The binder covered a patch of β-strands and adjoining loops on a TonB-dependent receptor from Formosa, whose sequence here may represent a single domain. Isoleucine and leucine side chains gave the patch a nonpolar character, with asparagine, serine and acidic residues close by.

Target sequence: MSLKLTIFYLLFSFVSIPQEIKISGKVQDQNDLPISYANIILINKQDSSKILGTITNESGYFVIENIQAGTYNLEVSFVGYSSYTSELVIDKVLYLEPVALKEASQEELKVIEVFVDEPNE

Starting nanobody (VHH): QLQLVESGGGLVQAGGSMRLSCAASGSISGDFMGWHRQAPGKQRELVAAILADATNYDDSVKGRFTISRDNTKNTVYLQMNSLKVEDTAVYYCARLRLGTSTEDYWGQGTQVTVSS

Folding the sequences together gives this model.
Amino acid sequence: MSLKLTIFYLLFSFVSIPQEIKISGKVQDQNDLPISYANIILINKQDSSKILGTITNESGYFVIENIQAGTYNLEVSFVGYSSYTSELVIDKVLYLEPVALKEASQEELKVIEVFVDEPNE
Amino acid sequence: QLQLVESGGGLVQAGGSMRLSCAASGSISGDFMGWHRQAPGKQRELVAAILADATNYDDSVKGRFTISRDNTKNTVYLQMNSLKVEDTAVYYCARLRLGTSTEDYWGQGTQVTVSS
Repeated sequence: MSLKLTIFYLLFSFVSIPQEIKISGKVQDQNDLPISYANIILINKQDSSKILGTITNESGYFVIENIQAGTYNLEVSFVGYSSYTSELVIDKVLYLEPVALKEASQEELKVIEVFVDEPNE
Repeated sequence: QLQLVESGGGLVQAGGSMRLSCAASGSISGDFMGWHRQAPGKQRELVAAILADATNYDDSVKGRFTISRDNTKNTVYLQMNSLKVEDTAVYYCARLRLGTSTEDYWGQGTQVTVSS
């Protein structure tokens, strides 16, 4: 009676897992009221093919995960408000100060009116 | 599996216009969509992106290019006006990472060649 022993060689390689970085924050208006469903876009300044996005929840909070370390432009926007932009150096988990969006100027609103052709029927 | 197919590229004179289309095989409603380009020997770069009503443009194309979408046709467009020789590249449509998603999805690309 021969017993065949199959040895599974488990190679424990220490694979360097890229650091999984997340950032979080809140978007609000000038009265500190949350802005739900605001658009958040994050673009790597050295490699614009690395672009990520999310939206704020009903409480105005957002999270972006799986960010490679680097320098990014953060863009926050919502209809009726001027866009917010900021440069971020992301090398660790960040809890951003609240982003307060400013209502769109009269000039910005005039551009919207000029492009309205017909009611949708 | 989502598929993205670009069309509308070709040869155009400088100063001319061209519209690229990106047909998706499924719904793109709520998706983060973009156009990137890659010129020979250069790094792929963002041209334009759209998330809901928010748009983002590379500074080199602001005022000349417009990204838009038609969710009923599952199609993203890039309208390119006042084309320059520097706009010559392969243009790629992408579904970009949104929320906890870990990967972008890319089309095969369409060549745009701007002659002087």

All structures and binding effects described here were computed, not measured. Residues are numbered sequentially along each chain, not by an antibody scheme. Each trial made a substitution in the template, the best design up to that point, and was judged against it.

In the starting model, Phe32 of the binder's CDR1 lay on the nonpolar residues, CDR2 met the region around target Asn39, and CDR3 formed backbone hydrogen bonds with target Gly53. Framework residues His36, Gln43 and Leu46 engaged the target loop from Asp47 to Ser49.

The first trial, L96G in CDR3, gave much lower predicted affinity. Binder Leu96 had rested against target Ile51, whereas the glycine variant could not be placed reliably. Glycine offers no side chain and frees the backbone, and either effect may have mattered.

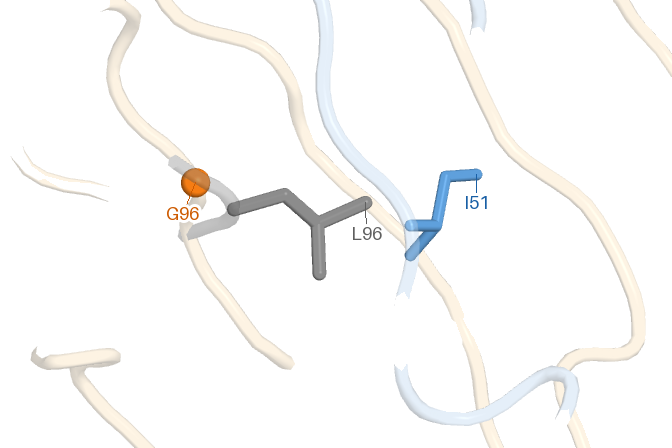
L96G, overlaid on the template's pose, with the old side chain in gray, the new residue in orange and target Ile51 in blue. The close-ups each come from a single predicted structure, whose polar contacts are dashed; the text counts only contacts that most of the models share.

At the next position, R97G was strongly disfavored by the calculation. Binder Arg97 had lain against target Leu52 and Asn66, hydrogen-bonded to the backbone of Glu65 and Asn66, and paired its own backbone with Gly53. Glycine could in principle keep that pairing, yet no dependable complex emerged, which suggested that the side chain was important.

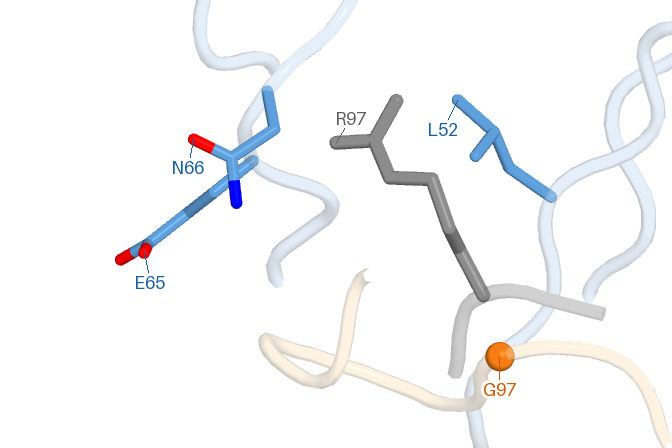
R97G beside target Leu52, Glu65 and Asn66.

In CDR2, L51K was predicted to diminish binding sharply. Binder Leu51 had contacted target Asn39 and Ile41; with lysine, the binding geometry became uncertain. A charge is costly to shield from water, and neither neighbor offered a countercharge, a plausible reason for the loss.

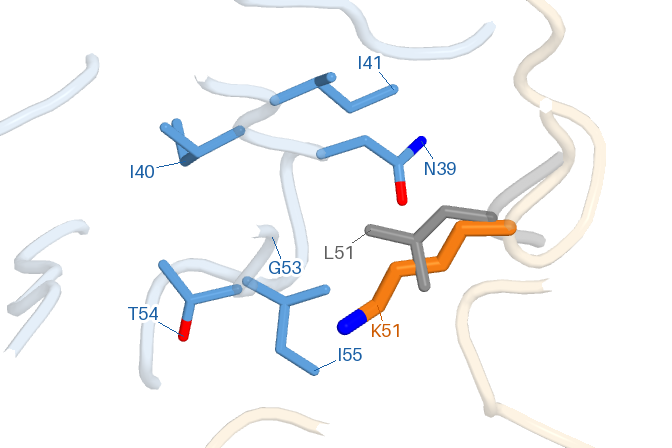
L51K, overlaid on the template's pose, near target Asn39, Ile41 and Gly53.

The CDR1 substitution F32L was inferior by the score. The binder's phenyl ring had spanned target Ile41, Ile51, Leu52 and Gly53, and the leucine variant had no well-defined placement. A glycine in a strand leaves backbone exposed for a flat ring to cover, which branched leucine probably did less well.

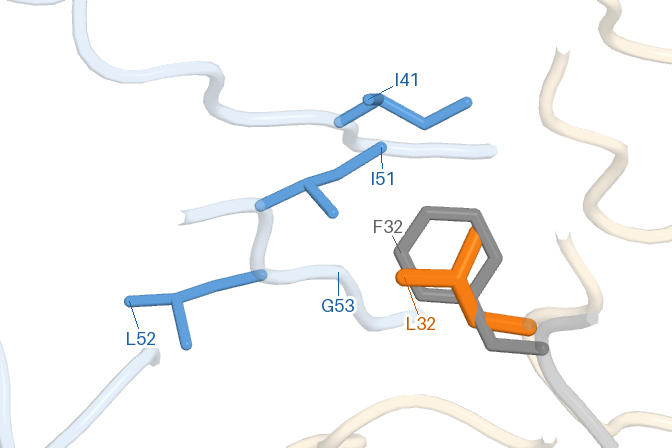
F32L among target Ile41, Ile51, Leu52 and Gly53.

With T100I in CDR3, predicted affinity was far lower. Binder Thr100 had only grazed target Glu65 and Asn66, yet the isoleucine variant yielded no trustworthy complex. Such light contacts did not explain so large a loss.

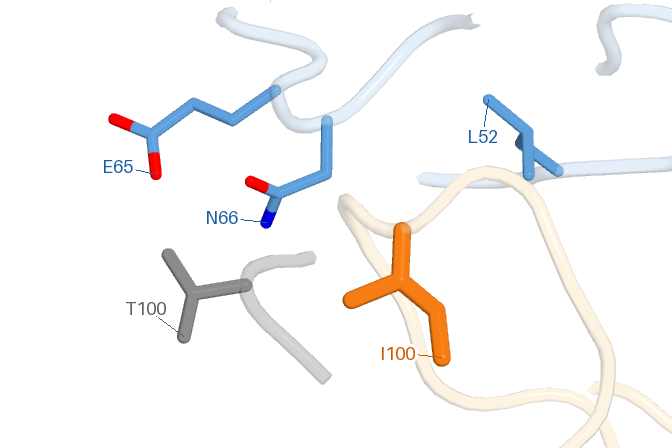
T100I, overlaid on the template's pose, near target Leu52, Glu65 and Asn66.

The calculation heavily disfavored A54L in CDR2. The methyl group of binder Ala54 had sat against target Asn39, and leucine left the binder's position unresolved. The site may have lacked room for a larger group. The starting design remained the template.

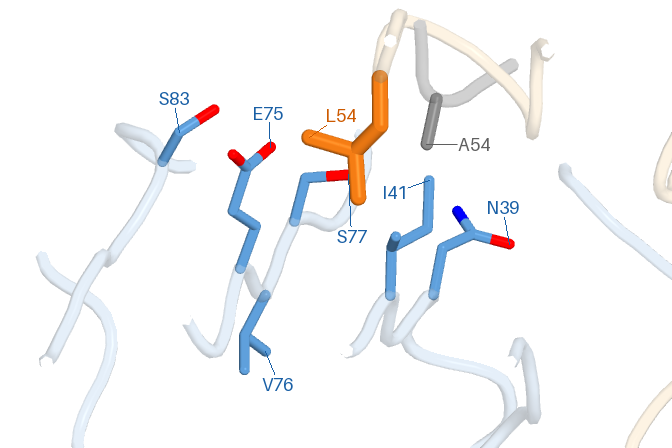
A54L with target Asn39, Ile41, Glu75 and Ser77.

Back in CDR3, L96N was predicted to boost binding, and this variant became the template. Binder Asn96 kept leucine's contact with target Ile51. Elsewhere, binder Gln43 settled against target Asp47 and binder Thr102 against target Asn66, while binder Leu46 lost touch with target Ile43. Asparagine resembles leucine in size and branching, so it may have filled the same space while better tolerating partial exposure to water.

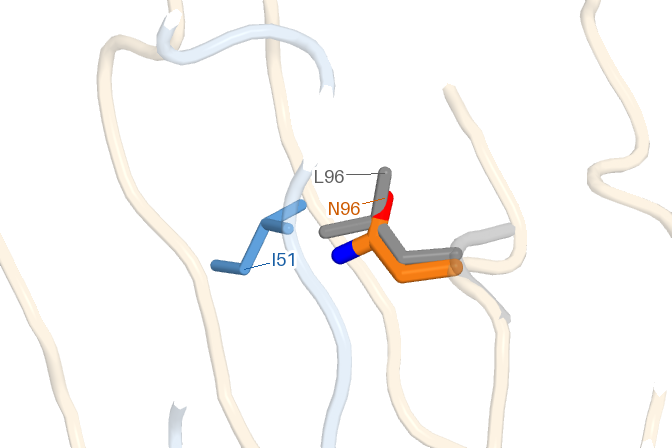
L96N next to target Ile51.

S101N, also in CDR3, left predicted affinity essentially unchanged and was not carried forward. Neither serine nor asparagine made a persistent contact with the target, consistent with a position outside the interface.

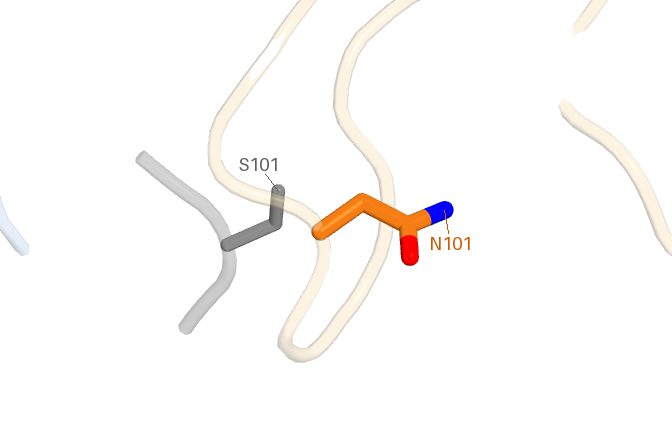
S101N, with no target residue near enough to be drawn.

The N96S variant was far inferior by the score. Binder Asn96 had reached target Ile51, but the serine variant could not be positioned with confidence. Polarity alone therefore seemed insufficient. Taken with the glycine result, this suggested that the position needed a side chain about as long as leucine or asparagine.

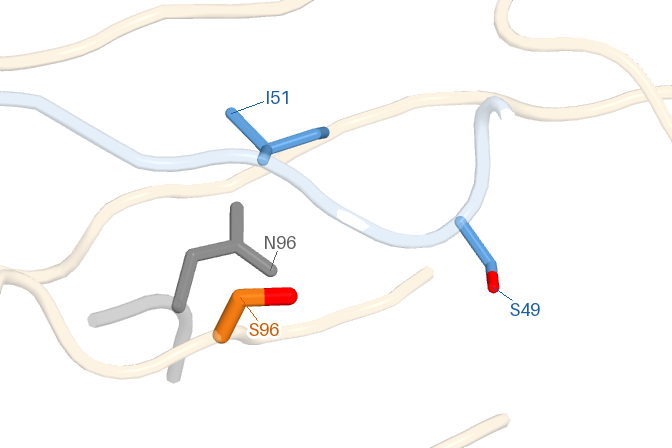
N96S near target Ser49 and Ile51.

R97N lowered predicted affinity greatly. The binder's arginine had joined nonpolar contact at target Leu52 to hydrogen bonds at the Glu65 and Asn66 backbone, and no reliable arrangement replaced these. Asparagine can also donate hydrogen bonds, but it is uncharged and was probably too short to bridge the two sites.

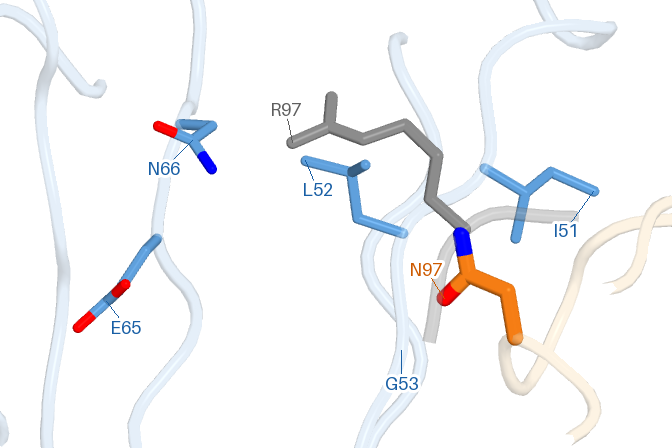
R97N with target Leu52, Gly53, Glu65 and Asn66.

In the trial of L51Y, the calculation strongly disfavored the variant. Binder Leu51 touched target Asn39 in this template, and tyrosine left the complex poorly defined. Tyrosine and lysine both extend beyond leucine and end in polar groups, so this part of CDR2 appeared to suit a compact hydrocarbon.

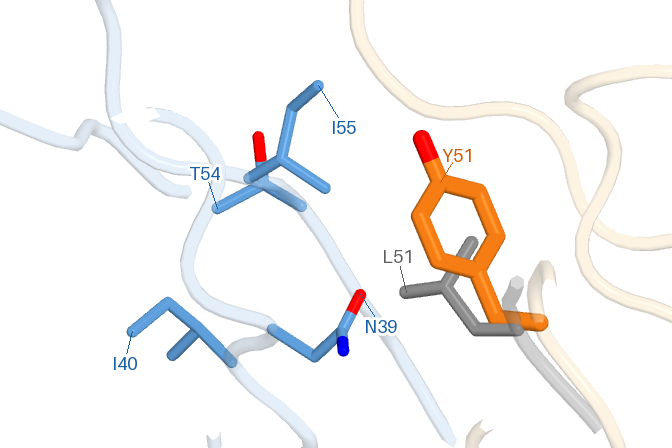
L51Y, overlaid on the template's pose, near target Asn39, Ile40, Thr54 and Ile55.

A54R was predicted to diminish binding severely. The contact between binder Ala54 and target Asn39 gave way to an uncertain placement. Because charged arginine fared as poorly as nonpolar leucine, their shared bulk was the likelier cause.

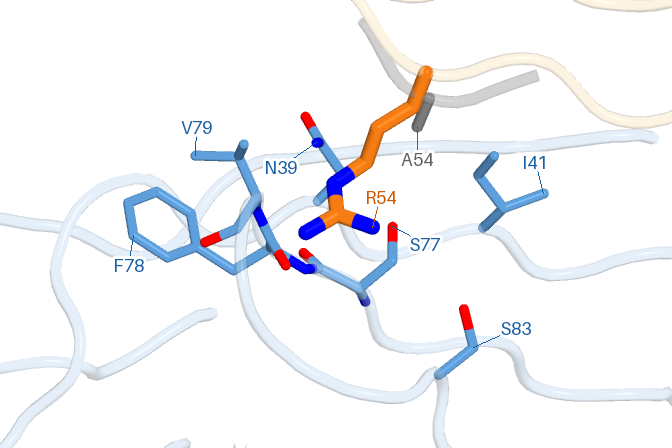
A54R, overlaid on the template's pose, near target Asn39, Ile41, Ser77 and Val79.

R97L proved much inferior by the score. Leucine might have kept the binder's contact with target Leu52, but its side chain cannot hydrogen-bond to the backbone of Glu65 or Asn66, and no credible complex resulted. The replacements at this position together implied a need for both arginine's reach and its charged, hydrogen-bonding tip.

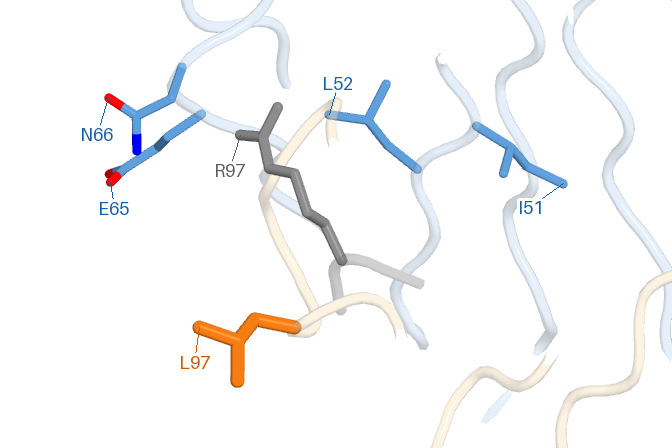
R97L, overlaid on the template's pose, beside target Ile51, Leu52, Glu65 and Asn66.

Predicted affinity was much lower for F32Y. The substitution added only a hydroxyl to the binder ring that covered target Ile41, Ile51, Leu52 and Gly53, yet the binding mode became doubtful. In those largely nonpolar surroundings, the hydroxyl may have lacked space or a hydrogen-bonding partner.

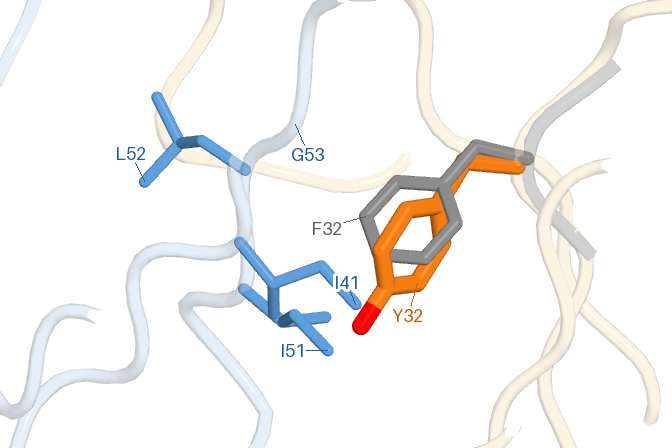
F32Y, overlaid on the template's pose, among target Ile41, Ile51, Leu52 and Gly53.

F32W was also strongly disfavored by the calculation. The variant found no settled position on the patch that binder Phe32 had occupied. Tryptophan preserves aromatic character, so its wider fused rings were the probable obstacle.

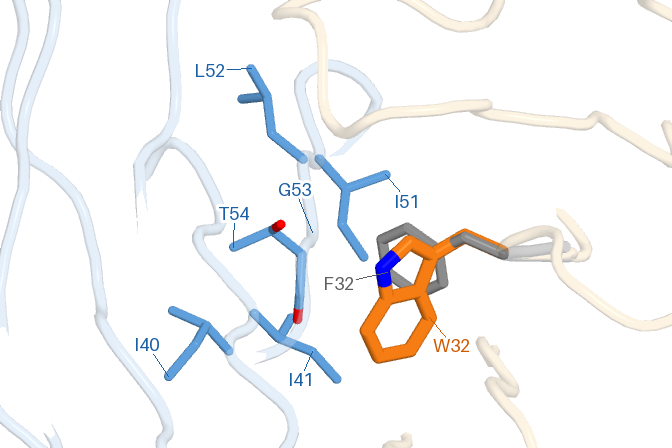
F32W, overlaid on the template's pose, with target Ile41, Ile51, Leu52, Gly53 and Thr54.

F32V was predicted to diminish binding greatly. Binder Val32 still touched target Ile51 and Gly53 but no longer reached Ile41 or Leu52. Binder Leu51 gained contact with target Ile41 and Gly53, and binder Leu46 with target Ile43, while binder Gln43 ceased to lie against target Asp47. These adjustments apparently could not make up for the missing ring.

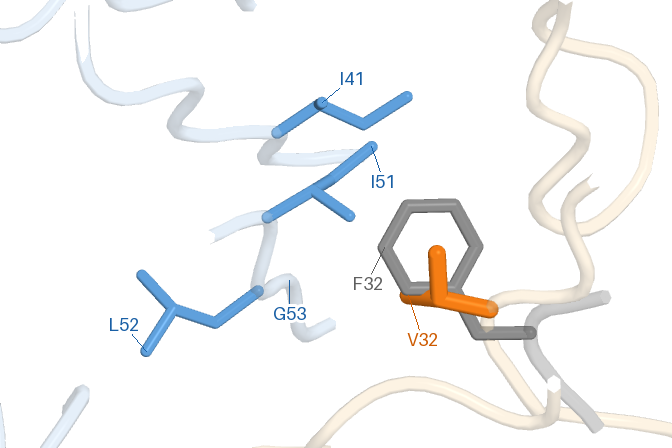
F32V among target Ile41, Ile51, Leu52 and Gly53.

N56Y in CDR2 gave higher predicted affinity and entered the template alongside L96N. Binder Asn56 had hydrogen-bonded to target Glu75; Tyr56 instead lay against target Ile43. An exposed hydrogen bond competes with water and often contributes little, so covering a nonpolar side chain may have been worth more.

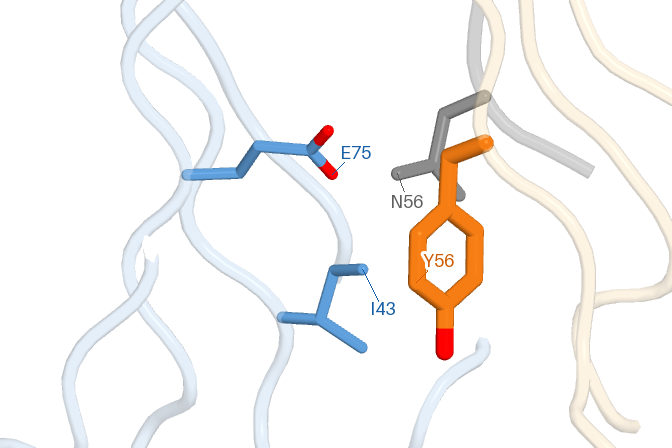
N56Y near target Ile43 and Glu75.

A52N, in the same loop, was favored by the calculation and was retained. Binder Ala52 had made only glancing contact with target Asn39, whereas Asn52 formed a hydrogen bond to it. The longer, polar side chain seemed to supply a partner for the target asparagine while giving up little.

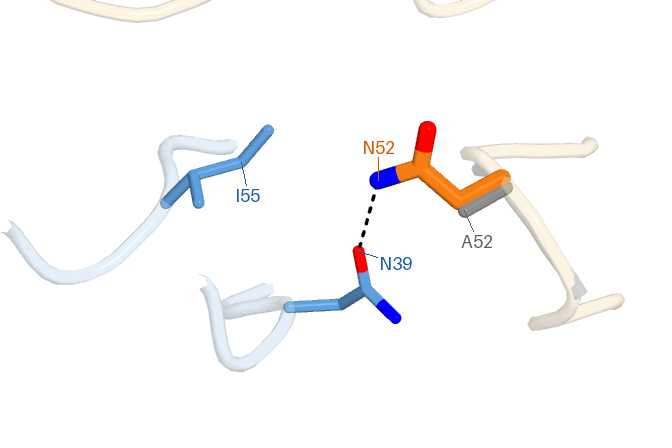
A52N beside target Asn39 and Ile55.

The best design overall combined L96N, N56Y and A52N. Its predicted affinity was far higher than that of the starting nanobody, and its interface was modelled with confidence. In that model, binder Asp53 also hydrogen-bonded to target Asn39.

Final sequence: QLQLVESGGGLVQAGGSMRLSCAASGSISGDFMGWHRQAPGKQRELVAAILNDATYYDDSVKGRFTISRDNTKNTVYLQMNSLKVEDTAVYYCARNRLGTSTEDYWGQGTQVTVSS

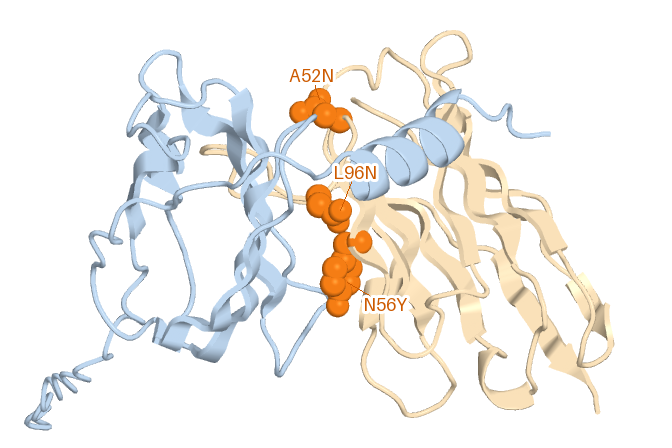
The whole final complex, with the target in pale blue, the binder in pale orange and the side chains that differ from the start as orange spheres.

For this target, the predictions favored a binder that fitted the nonpolar strands closely and satisfied the polar groups around them. Binder position 32 called for phenylalanine over target Ile41, Ile51, Leu52 and Gly53. Position 97 called for arginine, stretching along target Leu52 to the backbone of Glu65 and Asn66. Against target Ile51, position 96 suited a medium-sized side chain, with asparagine ahead of leucine. Around target Asn39, the preferred binder residues were a compact Leu51, a hydrogen-bonding Asn52 and a small Ala54, while Tyr56 covered target Ile43. The backbone pairing of binder Arg97 and Gly99 with target Gly53 persisted, as did contacts from Leu98 and the framework, though no trial isolated their contributions.

The predictions argued against smaller, larger or hydroxylated replacements for binder Phe32, shortening position 96 or 97, adding bulk at 54, placing long polar-tipped side chains at 51, and putting isoleucine at 100. The favored substitutions either preserved the shape of an existing contact or matched the chemistry of a neighboring target residue.